The target is the CRISPR-associated protein Cas2 from Hyphomicrobiales: MAIYIVTYDLNTPGKDYKDLLAAIRKYTYCHALKSAFFVDSAQTAQQIRDTLMKLIDGNDSLYVMRLTGEWGSNRQMPCSAWLNDGRKF

The starting binder was a 116-residue nanobody: QVQLQESGGGLVQPGGSLRLSCAASGDVSSIQTMGWYRQSPGKQRELVATIDDADYIFHVYSVKGRFTISRENAKNAWYLQMNSLKPEDTGVYYCHALDEDRLDSWGQGTQVTVSS

The site on Cas2 took in helical Arg25, a strand from Tyr29 to Leu33, and Lys34 just beyond it. It also covered the stretch from Arg75 to Asp85, where a loop leads into a helix carrying Pro78, Ala81 and Trp82. Residues are numbered sequentially along each chain, without an antibody numbering scheme.

All structures and changes in binding described here were computed, and none was checked by experiment. Each variant was built on the best design so far, called the parent, and compared with it.

## Gln32Glu

Gln32, in the nanobody's CDR1, only grazed the target's Arg25 and His31. With glutamate in its place, predicted binding was stronger, and this variant became the parent. Glu32 formed a salt bridge with Arg25 and both hydrogen-bonded to and rested against His31. Adding a negative charge with little change in shape probably suited the nearby arginine.

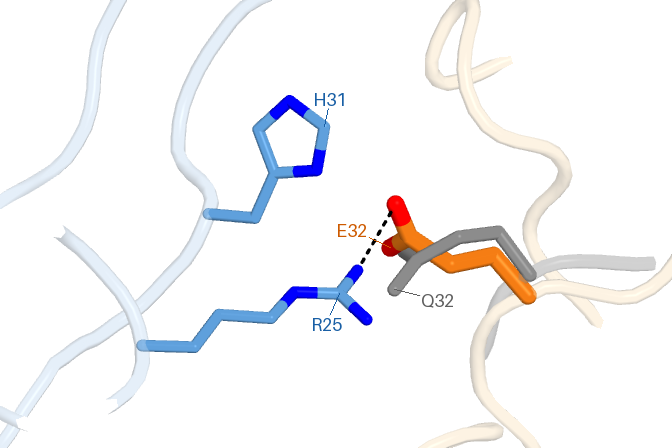
Gln32Glu beside the target's Arg25 and His31, with the old side chain in gray, the new one in orange and target residues in blue. Here and below, any dashes link polar atoms that lie close in one sampled model; the text counts only contacts that most of the models share.

## Phe58Tyr, Asp101Ser and Arg102Tyr

Phe58 in CDR2 lay against the target's Ala81, Trp82 and Asp85. In CDR3, Asp101 touched the target's Lys34, while Arg102 hydrogen-bonded to the backbone and side chain of His31 and leaned on Leu33. The calculation strongly disfavored replacing all three. It gave no reliable pose, so neither new contacts nor a single culprit could be identified.

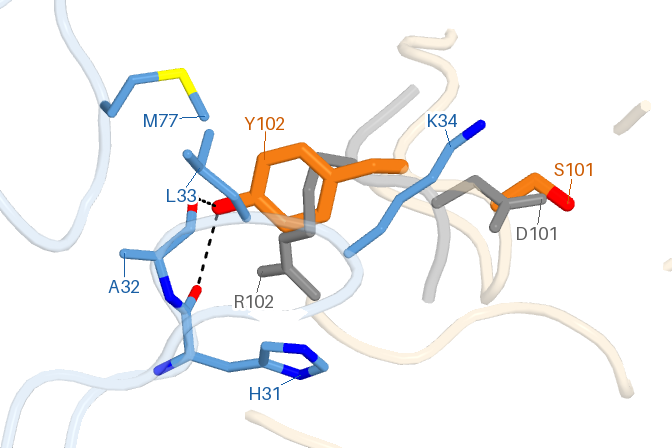
Arg102Tyr and Asp101Ser near the target's His31, Leu33 and Lys34.

## Arg102His

Here only Arg102 changed, giving up its hold on the target's His31 and Leu33. Computed binding went down sharply, and the nanobody could not be placed with confidence. A short, rigid ring may be a poor substitute for a long, flexible chain along this strand.

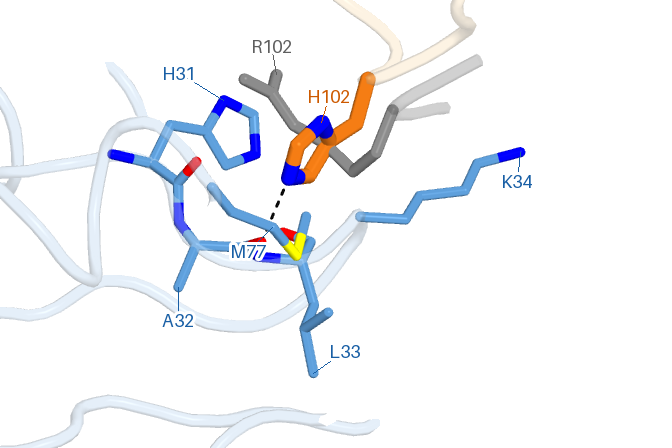
Arg102His with the target's His31 to Lys34 and Met77.

## Asp52Ile

Asp52 in CDR2 was hydrogen-bonded to the target's Tyr29. Predicted affinity rose with isoleucine, and the mutation was kept. Ile52 nestled against the target's Cys30, Pro78 and Trp82, a largely nonpolar patch that plausibly prefers a hydrocarbon to a carboxylate. Elsewhere, the binder's Thr33 reached Pro78, and framework Leu47 traded Pro78 and Ala81 for Gln76, forming a backbone hydrogen bond.

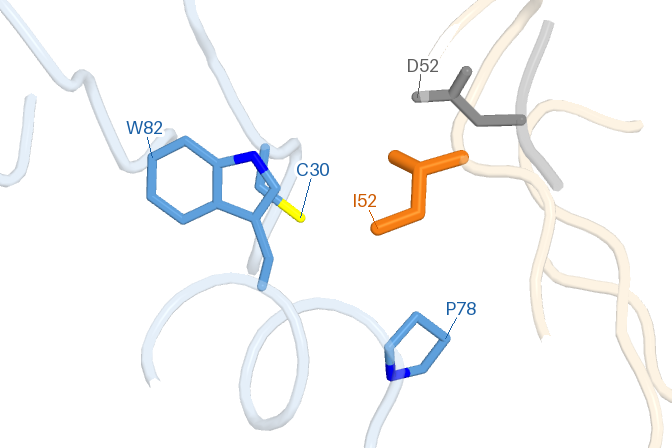
Asp52Ile among the target's Cys30, Pro78 and Trp82, with the old binder laid onto the new pose.

## Thr50Tyr

Thr50 in CDR2 made only light contact with the target's Pro78. The modelled interface deteriorated when it became tyrosine. Tyr50 did touch Pro78 and Ala81 and hydrogen-bond to the backbone of Pro78 and Trp82, but the binder's Ile52 lost its contact with Pro78. The large ring seems to have gained its place at a neighbor's expense.

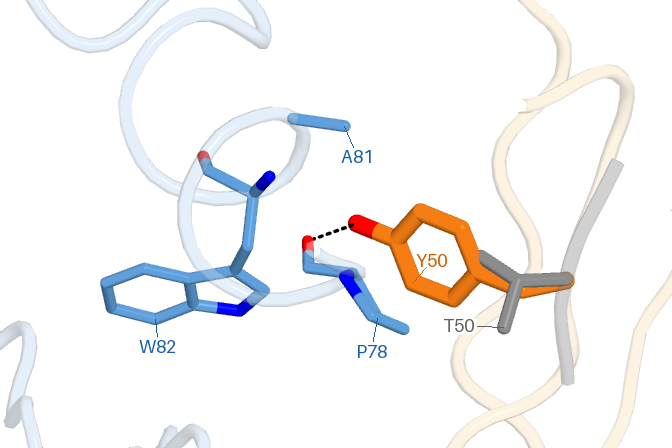
Thr50Tyr against the target's Pro78, Ala81 and Trp82.

## Tyr56Thr

In the parent, CDR2's Tyr56 lay against the target's Trp82 and Asp85 and hydrogen-bonded to Asp85 and Arg87. Predicted binding was weaker with threonine. Thr56 merely brushed Trp82, apparently too short to bring its hydroxyl to those polar partners.

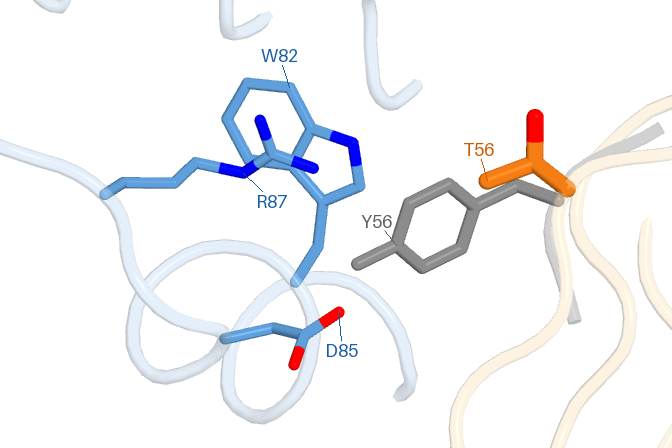
Tyr56Thr near the target's Trp82, Asp85 and Arg87.

## Phe58Tyr

This mutation added a hydroxyl to Phe58, which now rested on the target's Ala81 and Asp85. Computed binding went down. Tyr58 touched Trp82 and hydrogen-bonded to Asp85, but the pose shifted, and the binder's Glu32 lost its bonds to Arg25 and His31. The local gain probably did not cover that cost.

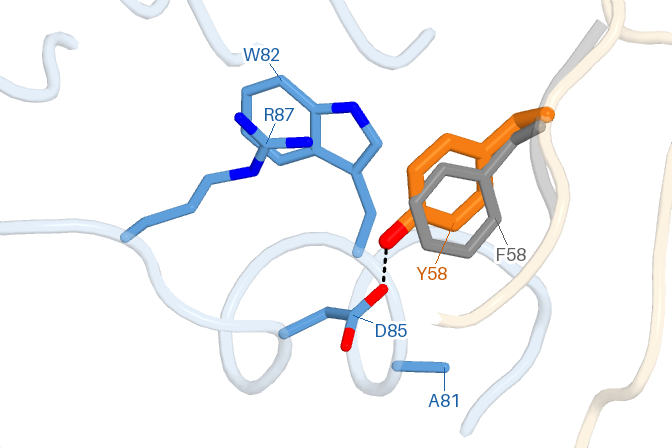
Phe58Tyr by the target's Ala81, Trp82, Asp85 and Arg87, with the old binder laid onto the new pose.

## Tyr56Thr, Phe58Tyr and Leu98Met

The two CDR2 mutations, at residues facing the target around Asp85, were combined with a change to Leu98, which touched the target's Pro78 from CDR3. Predicted affinity stayed about level, and the parent was retained. Thr56 had no lasting contact, while Tyr58 lay along Ala81, Trp82 and Asp85 and hydrogen-bonded to Trp82 and Arg87. Met98 still met Pro78. Tyr58 may have taken over part of Tyr56's role.

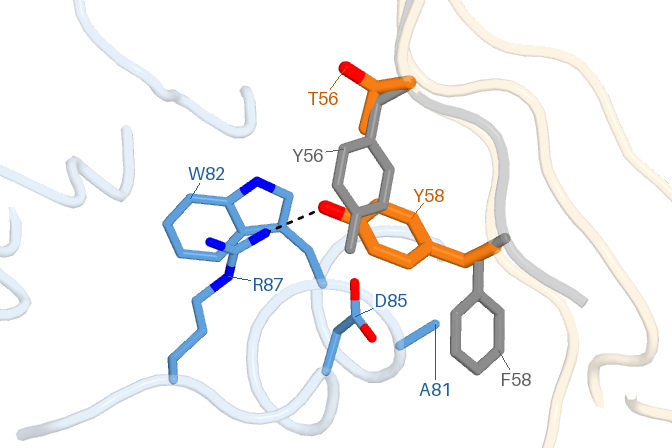
Phe58Tyr and Tyr56Thr with the target's Ala81, Trp82, Asp85 and Arg87.

## Tyr56Ile

Tyr56, with its contacts to the target's Trp82, Asp85 and Arg87, was next exchanged for isoleucine. The calculation disfavored this variant. Ile56 only skimmed the target's Tyr29, and the binder's Asp101 lost touch with Lys34. As with threonine alone, nothing appeared to replace the tyrosine's reach and hydrogen bonds.

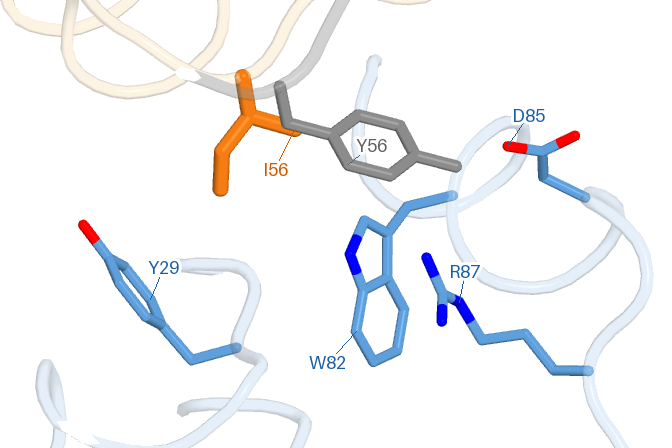
Tyr56Ile with the target's Tyr29, Trp82, Asp85 and Arg87.

## Arg102Ser

Serine replaced Arg102, the CDR3 residue lying across the target's His31 and Leu33. Predicted affinity fell. Ser102 retained Leu33 but lost His31 entirely, suggesting that it was too small to cover the strand.

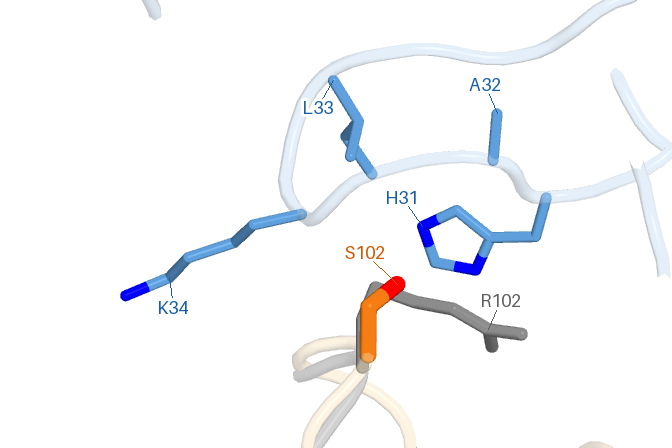
Arg102Ser beside the target's His31 to Lys34.

## Arg102Met

Methionine offered a long but uncharged replacement for Arg102 at the target's His31 and Leu33. Computed binding was essentially unchanged, so the parent stayed. Met102 made no hydrogen bonds to His31, yet stretched along the target from His31 to Lys34. Set beside histidine and serine, this suggests that length and flexibility mattered more here than charge.

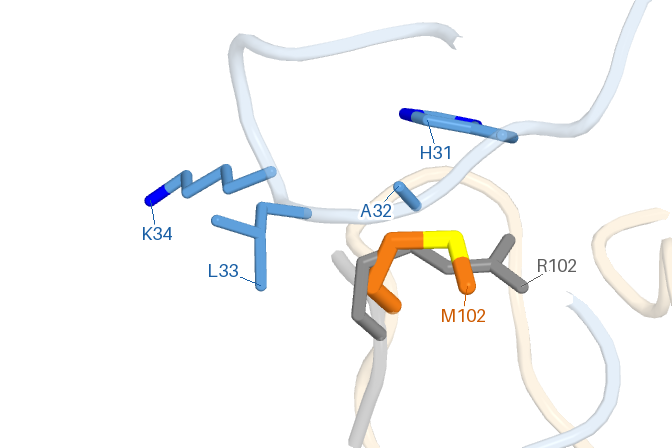
Arg102Met beside the target's His31 to Lys34.

## Thr33Ser and Asp101His

Thr33 in CDR1 touched the target's Pro78, and Asp101 in CDR3 touched its Lys34. With both mutated, the modelled interface deteriorated. Ser33 still reached Pro78, whereas His101 made only glancing contact with Lys34. Losing a negative charge beside the lysine or a methyl group beside the proline could each have contributed.

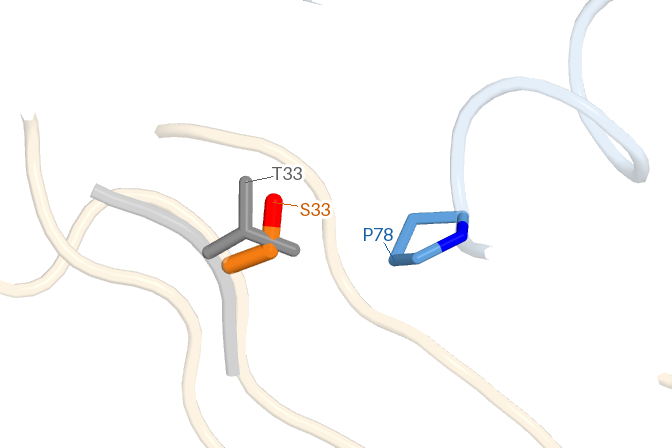
Thr33Ser next to the target's Pro78.

## Tyr56Thr, Ile57Arg and Phe58Tyr

Three consecutive CDR2 residues changed. Tyr56 had engaged the target's Trp82, Asp85 and Arg87, Phe58 had touched Ala81 and Asp85, and Ile57 had no regular partner. The calculation favored the trio, which became the new parent. None of the new side chains held a consistent contact with Cas2, so the contacts do not explain the gain. Tyr56Thr and Phe58Tyr had each lowered predicted binding alone, but Ile57Arg was never tried by itself and cannot be given sole credit.

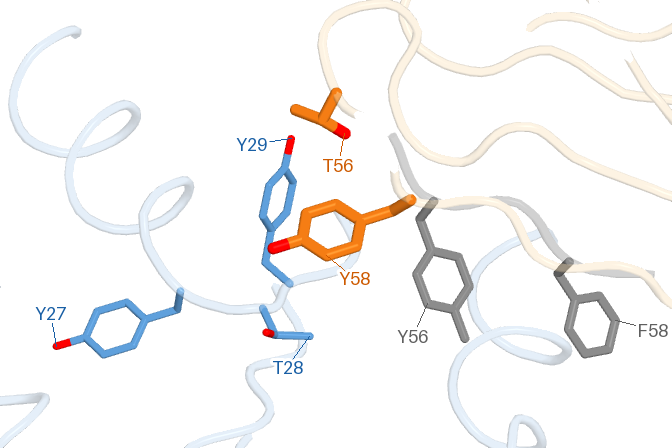
Phe58Tyr and Tyr56Thr with the target's Tyr27, Thr28 and Tyr29, the old binder laid onto the new pose.

## Thr50Met, Leu98Trp and Asp101Gln

The binder's Thr50 and Leu98 both sat against the target's Pro78, and Asp101 against Lys34. Predicted binding was much weaker after all three were enlarged. Met50 added a contact with Trp82, Trp98 added Met77, and Gln101 hydrogen-bonded to Lys34. However, framework Tyr37 and Leu47 lost their hydrogen bonds to the target's Gln76, and Ile52 lost Trp82. Crowding around Pro78 is one possible cause, though the mutations were not separated.

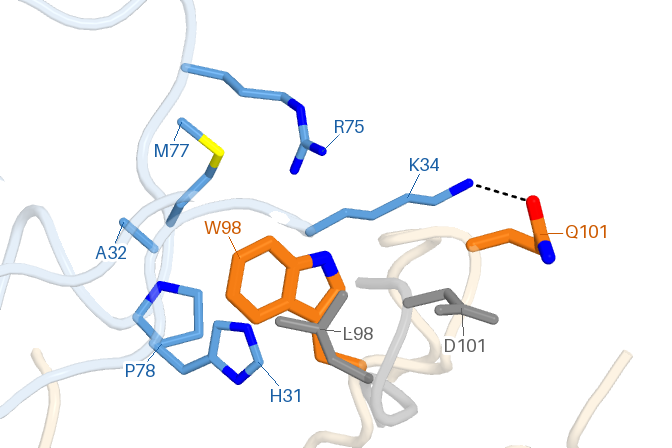
Leu98Trp and Asp101Gln near the target's Lys34, Met77 and Pro78.

## Ile52Gln, Asp53Glu and Asp104Gly

Ile52 occupied the target's Cys30, Pro78 and Trp82 patch, and neighboring Asp53 hydrogen-bonded to Tyr29. In CDR3, Asp104 formed a salt bridge with the target's Arg75. Predicted affinity fell for this combination. The pose moved, Gln52 turned to Tyr29 and its backbone, and Glu53 and Gly104 had no stable partners. A new salt bridge from the binder's Glu100 to Arg25 apparently could not offset these losses.

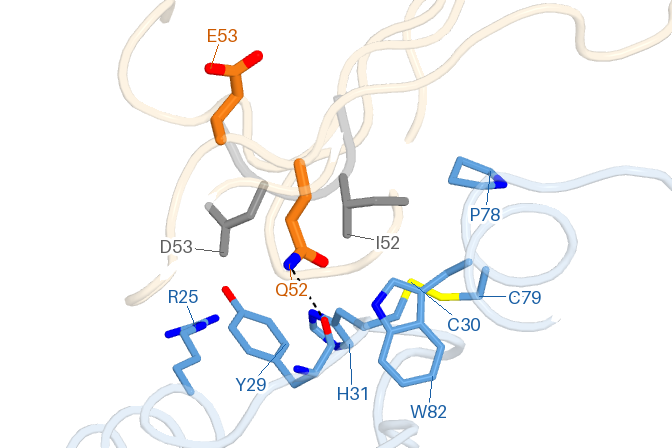
Ile52Gln and Asp53Glu near the target's Arg25, Tyr29, Cys30, Pro78 and Trp82.

## Tyr58Arg

The parent's Tyr58 had no persistent contact with Cas2. Changing it to arginine left computed binding about the same, and the mutation was not kept. Arg58 hydrogen-bonded to the backbone of the target's Arg25, while the binder's His59 reached Thr28 and its Tyr61 reached Ala81 and Trp82. These extra contacts brought no clear predicted benefit.

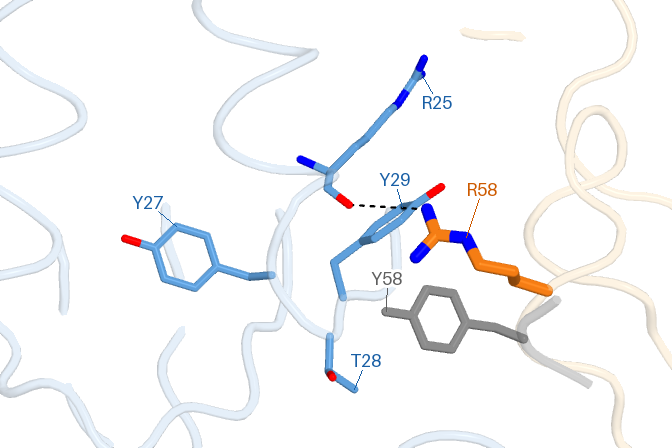
Tyr58Arg with the target's Arg25, Tyr27, Thr28 and Tyr29.

## Tyr58Asn and Leu98Met

This variant changed the unengaged Tyr58 together with Leu98, which rested on the target's Pro78. The modelled interface improved, and both mutations were kept. Asn58 likewise stayed clear of Cas2, and Met98 preserved the Pro78 contact. Framework Tyr61 gained the target's Ala81, while Arg102 lost its hydrogen bond to the His31 side chain. These small shifts do not clearly explain the result or show which mutation mattered.

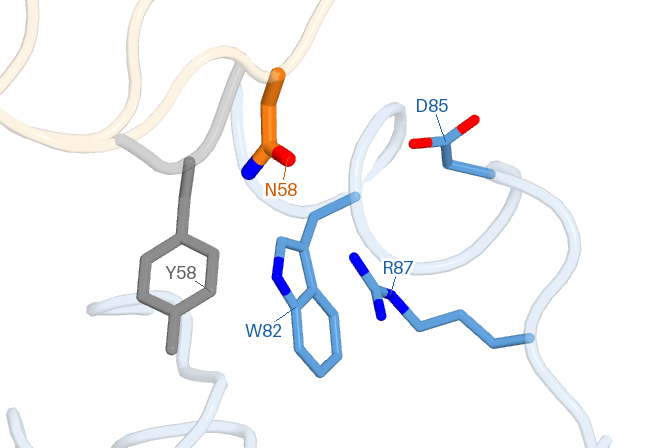
Tyr58Asn with the target's Trp82, Asp85 and Arg87, the old binder laid onto the new pose.

## The resulting design

That last variant was the best overall, with a confidently modelled interface and far stronger predicted binding than the start. It carried Gln32Glu, Asp52Ile, Tyr56Thr, Ile57Arg, Phe58Asn and Leu98Met: QVQLQESGGGLVQPGGSLRLSCAASGDVSSIETMGWYRQSPGKQRELVATIIDADTRNHVYSVKGRFTISRENAKNAWYLQMNSLKPEDTGVYYCHAMDEDRLDSWGQGTQVTVSS

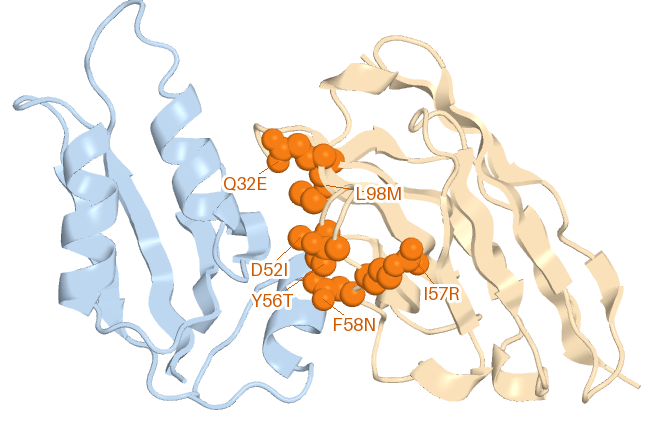
The final complex, with Cas2 in pale blue, the nanobody in pale orange and side chains that differ from the start as orange spheres.

The predictions favor a binder that surrounds the target's Pro78 with modestly sized side chains, here Thr33, Thr50, Ile52, His96 and Met98. The clearest single gains came from nonpolar isoleucine at binder position 52, against Cys30, Pro78 and Trp82, and from acidic glutamate at 32, facing Arg25 and His31.

Around that core, the favored design kept Asp104 by the target's Arg75, Asp101 by Lys34 and Asp53 by Tyr29, although none was tested alone. Framework Tyr37 and Leu47 hydrogen-bonded to the target's Gln76. Binder position 102 did best with a long, flexible chain, arginine or methionine, along His31 and Leu33. Positions 56 to 58 depended on one another and ultimately needed no direct contact.

The calculations argue against rings or a very short side chain at 102, bulky additions around Pro78, and new hydrogen bonds that come at the cost of established contacts with Arg25 or Gln76.